The target is a DUF4279 domain-containing protein from Bacillales.

Target sequence: MEKPTTNIRSYFCVFGDNFPLDEFTQKIAITPTETRTKGALYTIGKTQHESYTSSWTYEIDDQRTSDPTLQINELIDIFTNKVNIINHFKKKYKLQCKIAVILVFPETSGLFINQKLIKFAYDTDSEYDIDIYRDEI

Starting nanobody, numbered sequentially along the chain: EVQLVESGGGLVQPGGSLRLSCTASGMTHGFLGMGWYRQAPGNQRELAATILSNGGTNYADSVKGRFTISRDKNTVYLQMNSLKPEDTAVYYCHLLYRYPMIGPVDYWGQGTQVTVSS

Predicted starting complex, target first:
Amino acid sequence: MEKPTTNIRSYFCVFGDNFPLDEFTQKIAITPTETRTKGALYTIGKTQHESYTSSWTYEIDDQRTSDPTLQINELIDIFTNKVNIINHFKKKYKLQCKIAVILVFPETSGLFINQKLIKFAYDTDSEYDIDIYRDEI
Amino acid sequence: EVQLVESGGGLVQPGGSLRLSCTASGMTHGFLGMGWYRQAPGNQRELAATILSNGGTNYADSVKGRFTISRDKNTVYLQMNSLKPEDTAVYYCHLLYRYPMIGPVDYWGQGTQVTVSS
């Protein structure tokens, strides 16, 4: 049996109630992995889920790694040259941003948030939303 | 939409073996874990075994050394050896999947009966 490592997924999400998703996609020139429209119904499991807000998400697929910060760096690199576009839309449409990190850790693990990740989050008023899973689900 | 298809339950004598399988259709990545919970009549559903997306495994104390969980992509297997009457239960496949903006969502199979009786 393989020894457990770290598994990571991460995504950047821009969201808000009055969000012109297609215009944002065109201006930022990045194809999102998922968009959701406020008020639209989505089947999640056996339930219908009405989207609370509109959202634009770019997710990097899950990956087993000894250094999960590398995936977060890759994610941020996609958006580093887009900060002005992001902030323009955030101000115009009152949007919010987050950087989400989903981690499944072995018994001993850590996550290093470097200055590049801090700067991007500061420059876009993004928050880190980190889910950590261990042992049981 | 994610669906779980279970197989492998049945009737077996004490000391016997069974192998359960569960295939998750509708996705191949992004799950946090898959596994098996079991419920005997009159009891709460309890963990039997789980395998996480990072390869980590966890077993209830009552099955350690007898049950082995494994995964091949979107299919999880539970090899149950040295079965005892107290292993009699409905075994439910479980999958935890994490959706952006929504969070983790549990998926459950319909259950497969395992009966250990002479």
């Amino acid at each position: 049996m393989e020894k457990p490592t770290t598994n990571i997924r991460s995504y950047f999400c821009v969201f808000g109630d009055n969000f012109p998703l297609d215009e944002f996609t065109q201006k930022i020139a990045i194809t999102p992995t998922e968009t959701r429209t406020k008020g639209a119904l989505y089947t999640i499991g056996k339930t219908q889920h009405e989207s609370y807000t509109s959202s634009w998400t770019y997710e990097i697929d899950d990956q087993r790694t000894s250094d999960p910060t590398l995936q977060i760096n890759e994610l941020i690199d996609i958006f580093t040259n887009k900060v002005n576009i992001i902030n323009h839309f955030k101000k115009k449409y009152k949007l919010q941003c987050k950087i989400a990190v989903i981690l499944v850790f072995p018994e001993t693990s850590g996550l290093f948030i470097n200055q590049k990740l801090i700067k991007f989050a500061y420059d876009t008023d993004s928050e880190y939303d980190i889910d950590i899973y261990r042992d049981e689900i | 939409e994610v669906q779980l298809v279970e197989s492998g339950g049945g009737l077996v004598q004490p000391g016997g073996s069974l192998r359960l399988s569960c295939t998750a259709s509708g996705m191949t990545h992004g799950f946090l874990g898959m596994g098996w919970y079991r419920q005997a009549p009159g009891n709460q559903r309890e963990l039997a075994a789980t395998i996480l997306s990072n390869g980590g495994t966890n077993y209830a104390d009552s099955v350690k050394g007898r049950f082995t969980i494994s995964r091949d992509k979107n299919t999880v297997y539970l090899q149950m050896n040295s079965l005892k009457p107290e292993d009699t239960a409905v075994y439910y496949c479980h999958l935890l999947y994490r959706y952006p903006m929504i969070g983790p969502v549990d998926y459950w199979g319909q259950g497969t009966q395992v009966t250990v009786s002479s």

All structures and binding outcomes here are computed, not measured.

## Candidate 1: N54S/G56N/N58K/R98Y

In the binder's CDR2 loop, Asn54 contacts target Thr5, Arg64 and Val104, while Gly56 and Asn58 only graze the surface. In CDR3, Arg98 lies against target Ile102 and forms a salt bridge with Asp131. Our model estimates that N54S/G56N/N58K/R98Y boosts binding, so it becomes the parent sequence for further mutations.

Ser54 keeps the backbone hydrogen bonds, Asn56 bonds to target Arg134 and Asp135, and Lys58 also reaches Asp135. Tyr98 trades the salt bridge for packing against target Arg9 and Tyr11 and a hydrogen bond to Tyr11. The broader contact probably helps, but no single mutation can take the credit.

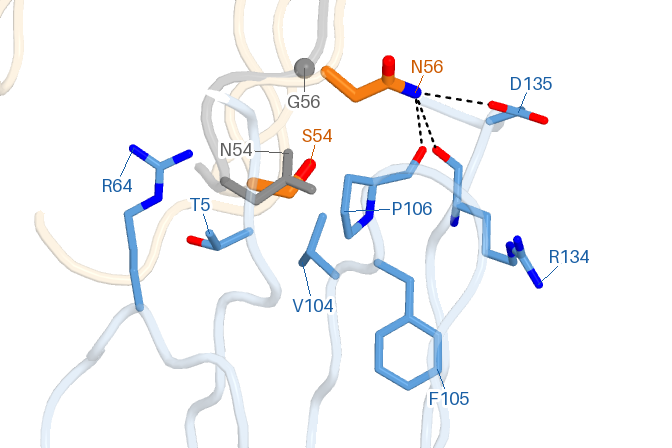
N54S and G56N near target Thr5, Val104, Arg134 and Asp135, with old side chains gray, new ones orange and target residues blue. These views use one predicted model apiece and draw its polar contacts as dashes; the discussion ignores those that don't recur across predictions.

## Candidate 2: S54R

Binder Ser54 touches target Val104 and bonds through its backbone to Thr5 and Arg64. S54R is predicted to weaken affinity, and the parent sequence stands. Arginine bonds instead to the backbone of target Thr6, Gln63 and Thr65. Its length may pull the loop away from its pairing with Thr5.

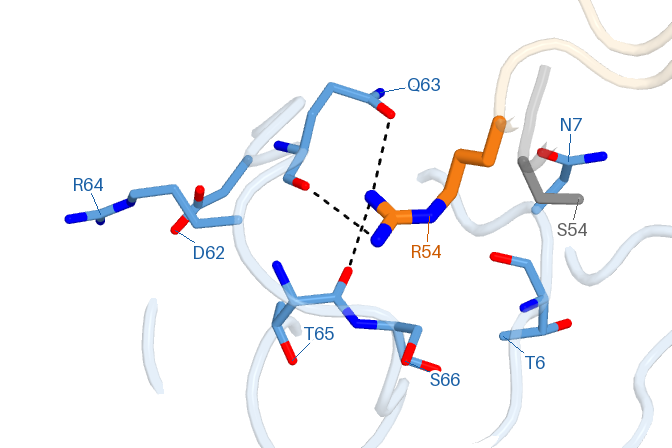
S54R near target Thr6, Gln63 and Thr65, with the old binder laid onto the new pose.

## Candidate 3: L52F/L96I/Y99H/M101W

Binder Leu52 and Leu96 both meet target Ile137, Tyr99 rests on target Ile44, and Met101 lies against target Cys13, Phe15 and Ser55. The variant gives a large predicted loss of affinity and is dropped. No reliable pose emerges. The bulkier rings at 52 and 101 may crowd the interface, but the four effects cannot be separated.

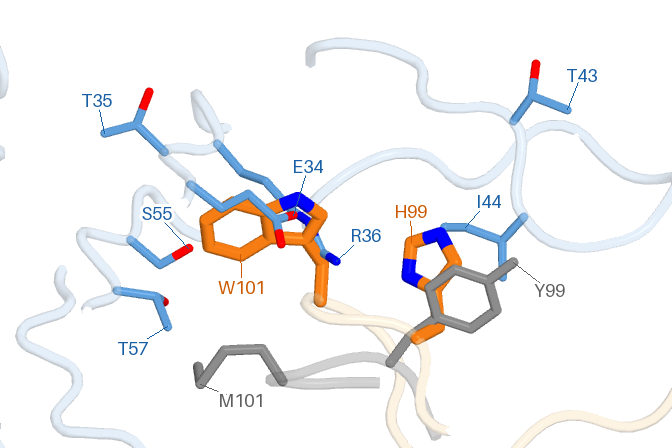
M101W and Y99H laid onto the earlier pose, near target Arg36, Ile44 and Ser55.

## Candidate 4: S53N

Ser53 in CDR2 touches and hydrogen-bonds to target Asn7. With S53N in place, predicted binding stays about level, and serine is retained. Asparagine keeps the contact without the bond, while binder His29 switches its hydrogen bond from target Asp61 to Glu34. These small exchanges may cancel out.

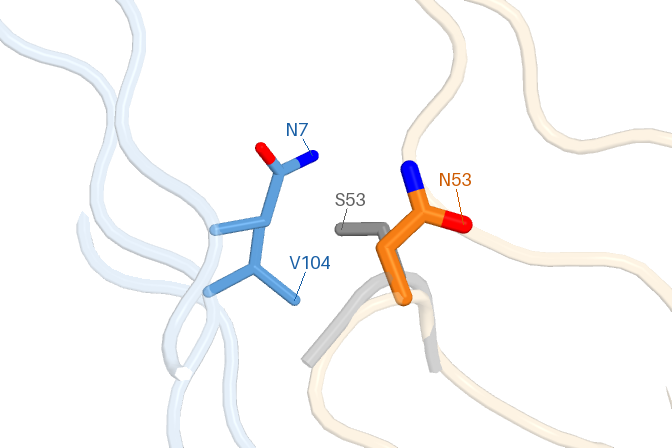
S53N beside target Asn7 and Val104.

## Candidate 5: Y98L

Binder Tyr98 sits among target Arg9, Tyr11 and Ile102. If Y98L is introduced, binding is expected to weaken sharply, so tyrosine stays. The binder can no longer be placed with confidence. Leucine lacks the reach and polar end of both tyrosine and the original arginine, which suggests that hydrophobicity alone is insufficient here.

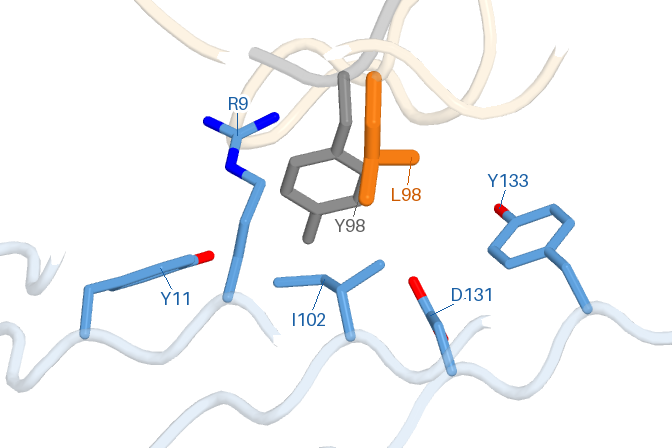
Y98L laid onto the earlier pose, near target Arg9, Tyr11 and Ile102.

## Candidate 6: M101A

Met101 in CDR3 extends to target Cys13, Phe15 and Ser55, and its backbone bonds to Tyr11. Our model estimates that M101A greatly diminishes binding, and it is rejected. There is no dependable structure to inspect, but alanine's lone methyl group probably leaves this largely nonpolar patch of the target's strands uncovered.

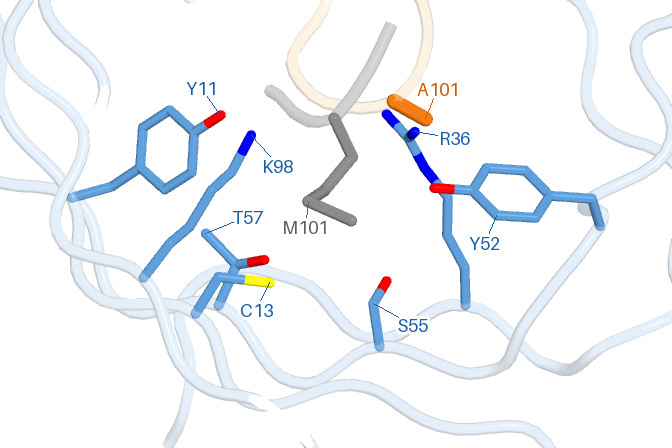
M101A laid onto the earlier pose, near target Tyr11, Cys13 and Ser55.

## Candidate 7: G33P/S54N/N56G/Y98H

Gly33 in CDR1 only brushes target Ile137. Binder Ser54 and Asn56, bonded to target Thr5 and Asp135 respectively, revert to their starting residues, and Tyr98, beside target Tyr11, becomes histidine. The combination is predicted to weaken affinity severely and is set aside. Its pose is uncertain. Proline could strain the backbone, or the changes at 56 and 98 could remove useful contacts.

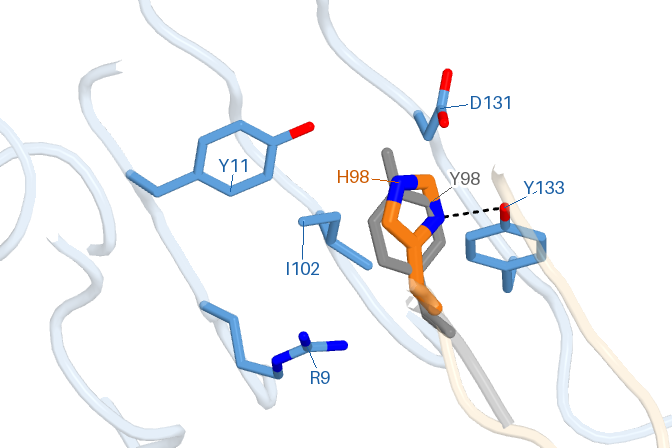
Y98H near target Arg9, Tyr11 and Ile102.

## Candidate 8: T50F

Thr50 in CDR2 makes only glancing contact with target Ile137. For T50F, the prediction is a loss of affinity, so threonine remains. The new ring reaches target Phe105, but the pose shifts, separating binder Leu32 from target Tyr133 and binder Leu52 from target Ile137. Making room for the ring seems to cost more than it returns.

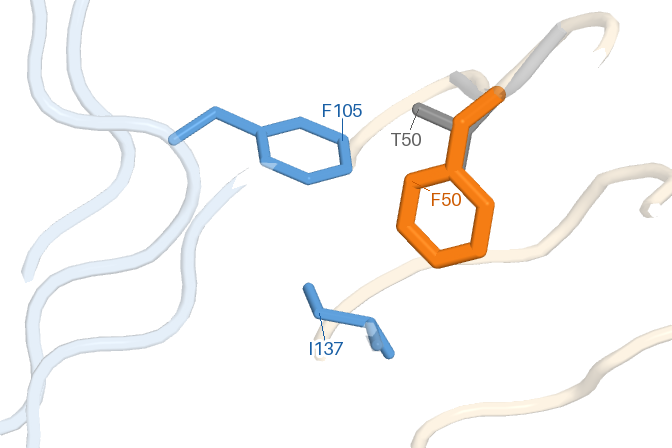
T50F near target Phe105 and Ile137, with the old binder laid onto the new pose.

## Candidate 9: Y99G

Tyr99 in CDR3 leans on Ile44 in a target loop. With Y99G in place, predicted binding falls steeply, and the parent sequence is kept. No convincing complex is found. Glycine removes the ring and makes the backbone more flexible, either of which could unsettle CDR3.

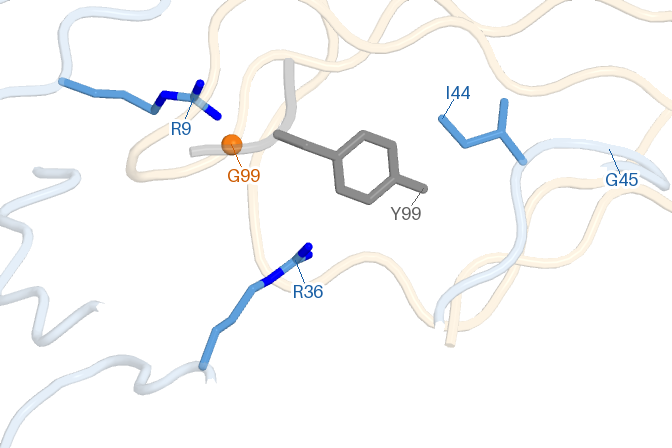
Y99G near target Arg36, Ile44 and Gly45.

## Candidate 10: S54N/N56G/L96A/Y99R

The two CDR2 reversions, beside target Thr5 and Pro106, now accompany changes to binder Leu96 and Tyr99, which cover target Ile137 and Ile44. If these mutations are introduced, binding is expected to weaken greatly, and none is kept. The model offers no trustworthy pose. Poorer packing against the two isoleucines is plausible, although the reversions may contribute.

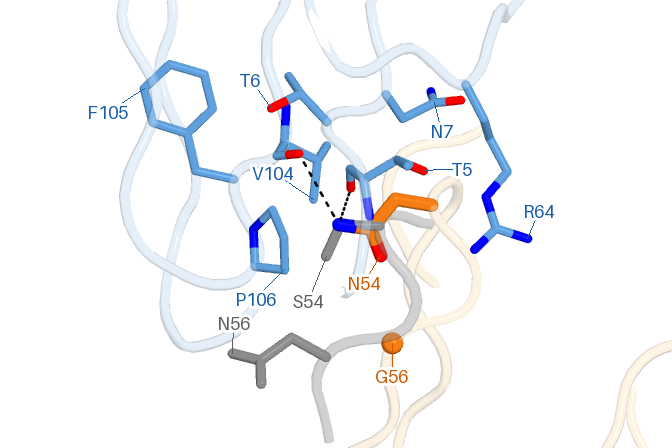
S54N and N56G near target Thr5, Val104 and Pro106.

## Candidate 11: L32F

Leu32 in CDR1 rests against target Tyr133. Our model estimates that L32F strongly diminishes binding, so leucine stays. Phenylalanine keeps that contact and adds target Ile102 and Val104, but binder Leu52 loses Val104 and binder Ser53 loses its packing against target Asn7. The ring may displace its neighbors: extra contacts at one position need not improve the whole interface.

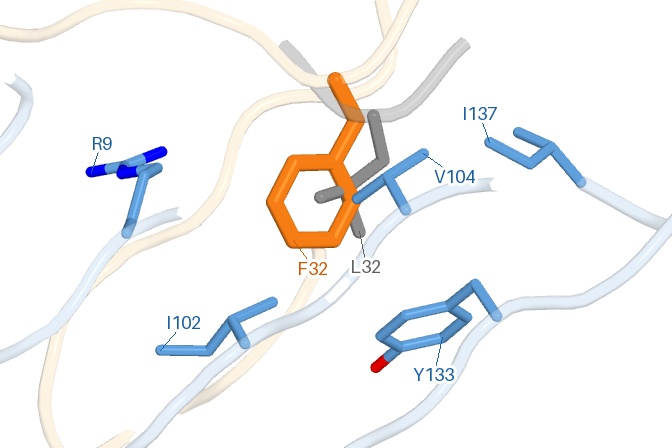
L32F among target Ile102, Val104 and Tyr133.

## Candidate 12: G30N/L32Y/L96Y/Y107S

Binder Gly30 and Tyr107 hydrogen-bond to target Arg9 and Gly45, respectively, while binder Leu32 and Leu96 touch target Tyr133 and Ile137. This set is predicted to reduce affinity drastically and is discarded. Without a reliable pose, we can only suspect crowding by the new tyrosines or loss of the Gly45 contact.

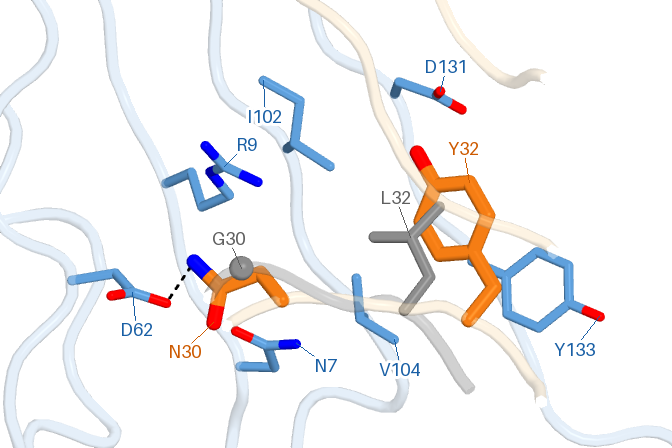
G30N and L32Y near target Arg9, Asp62 and Tyr133.

## Candidate 13: P104N

Pro104 in CDR3 scarcely reaches target Tyr133. P104N yields a predicted gain in affinity and joins the parent sequence. Asparagine hydrogen-bonds to Tyr133, which proline's side chain cannot do. That bond likely helps, though binder His29 also settles against target Arg9, Glu59 and Ile60, giving up its bond to Asp61.

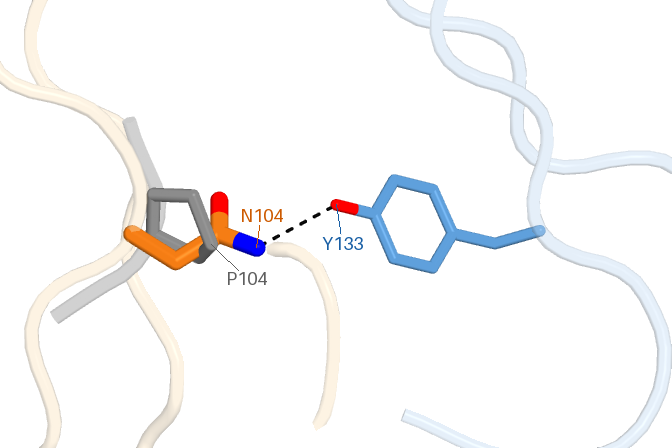
P104N beside target Tyr133.

## Candidate 14: H29R

His29 in CDR1 now touches target Arg9, Glu59 and Asp62 and bonds to the Ile60 backbone. With H29R in place, predicted binding rises, and the mutation is carried forward. Arginine keeps those contacts and adds salt bridges to target Glu59 and Asp61, plus a bond to the Glu59 backbone. A long, positive side chain appears to suit this acidic patch better than mostly neutral histidine.

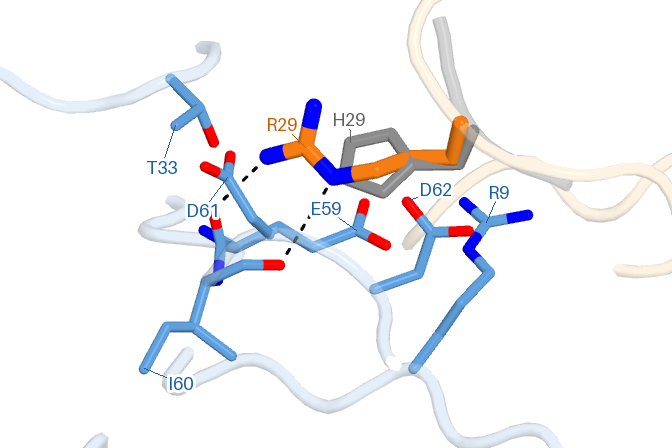
H29R near target Glu59, Ile60, Asp61 and Asp62.

## Candidate 15: S54R

In the updated parent sequence, Ser54 pairs with the backbone of target Thr5 and touches Val104 and Pro106. If S54R is introduced here, binding is expected to weaken sharply, so serine remains. This time the pose is unresolved. Arginine fares poorly in both backgrounds, suggesting limited room at this site.

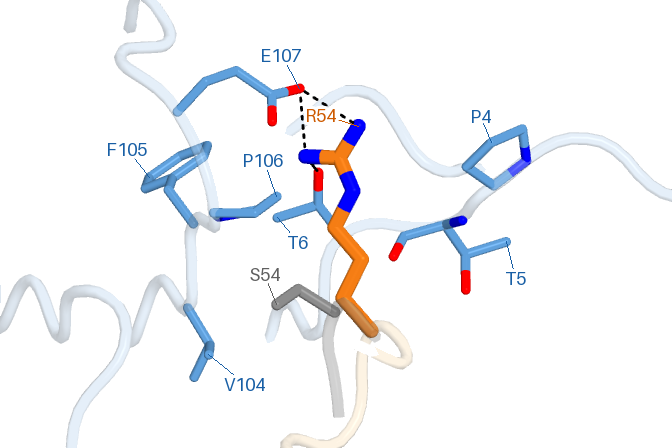
S54R near target Thr5, Val104 and Pro106.

## Candidate 16: N56I

Binder Asn56 hydrogen-bonds to the backbone of target Pro106 and Arg134. Our model estimates that N56I leaves binding essentially unchanged, and asparagine is kept. Isoleucine rests against target Pro4, Pro106 and Asp135, so added packing apparently makes up for the lost bonds.

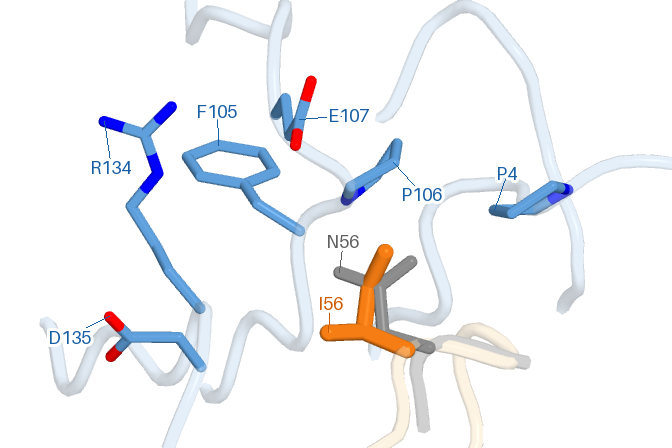
N56I near target Pro4, Pro106 and Asp135.

## Candidate 17: M101I

Binder Met101 still covers target Cys13, Phe15 and Ser55. M101I is predicted to weaken affinity greatly and is not adopted. Isoleucine touches target Cys13, Phe15, Tyr52 and Lys98, but the backbone bond to Tyr11 disappears, as do binder Arg29's bonds to the target backbone. Branching near the main chain may prevent the loop from seating as it does with methionine.

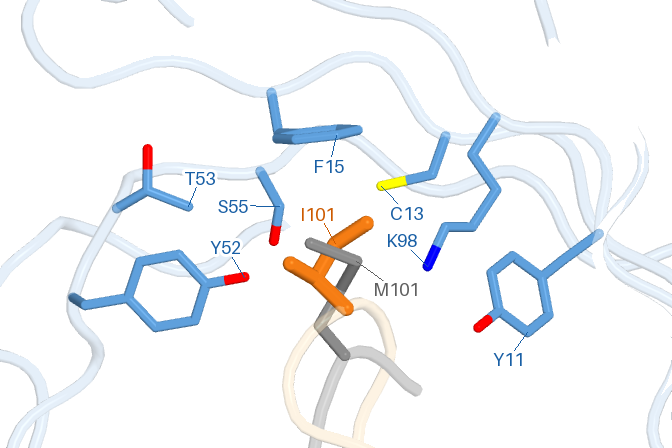
M101I among target Tyr11, Cys13, Phe15, Tyr52 and Lys98.

## Candidate 18: G30N

Gly30 in CDR1 bonds through its backbone to target Asp62. G30N gives roughly equal predicted affinity, leaving the parent sequence as it is. Asn30 keeps that bond and adds one to target Arg9. Both use the binder's backbone, which may explain why the new side chain matters little.

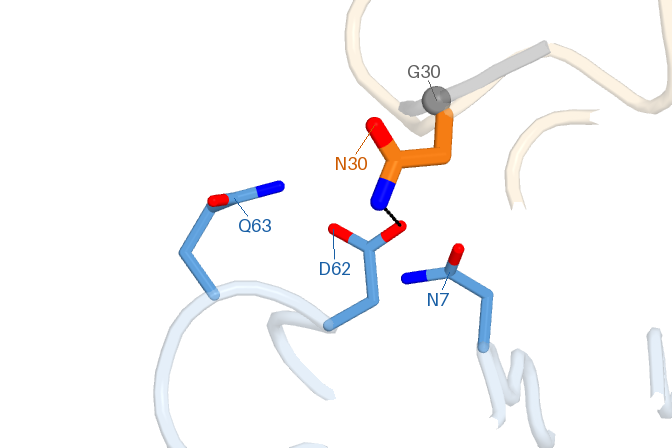
G30N near target Asn7, Asp62 and Gln63.

## What this target wants

The best design is candidate 14, carrying H29R/N54S/G56N/N58K/R98Y/P104N. Its predicted binding is far better than the starting nanobody's, and its interface is modelled with moderate confidence.

Final sequence: EVQLVESGGGLVQPGGSLRLSCTASGMTRGFLGMGWYRQAPGNQRELAATILSSGNTKYADSVKGRFTISRDKNTVYLQMNSLKPEDTAVYYCHLLYYYPMIGNVDYWGQGTQVTVSS

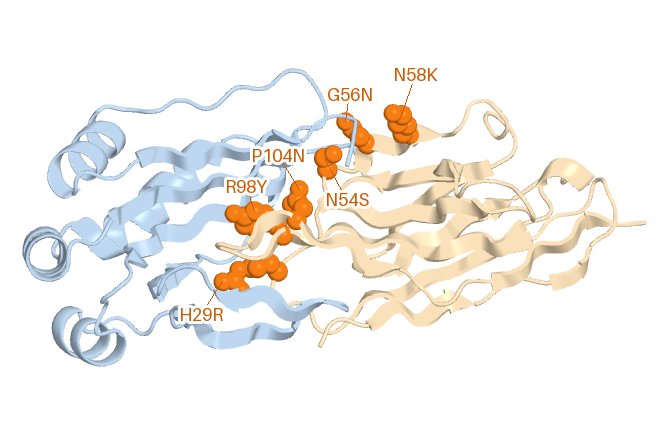
The final complex, with the target pale blue, the binder pale orange and side chains that differ from the start as orange spheres.

The predictions favor a CDR3 that covers the target's strands and a neighboring loop. That means tyrosine at 98 against target Arg9, Tyr11 and Ile102, tyrosine at 99 on target Ile44, and long, unbranched methionine at 101 over target Cys13 and Phe15. Around this core, they favor a positive side chain at 29 for target Glu59 and Asp61, and a hydrogen-bonding one at 104 for target Tyr133. Binder leucines 32, 52 and 96 supply nonpolar packing, while compact Ser54 preserves the backbone pairing with target Thr5.

Binder positions 30, 53 and 56 each tolerate the single substitution tried. The predictions argue against phenylalanine at 32 or 50, arginine at 54, and smaller or branched replacements at 98, 99 and 101, even when the new side chain makes fresh contacts of its own.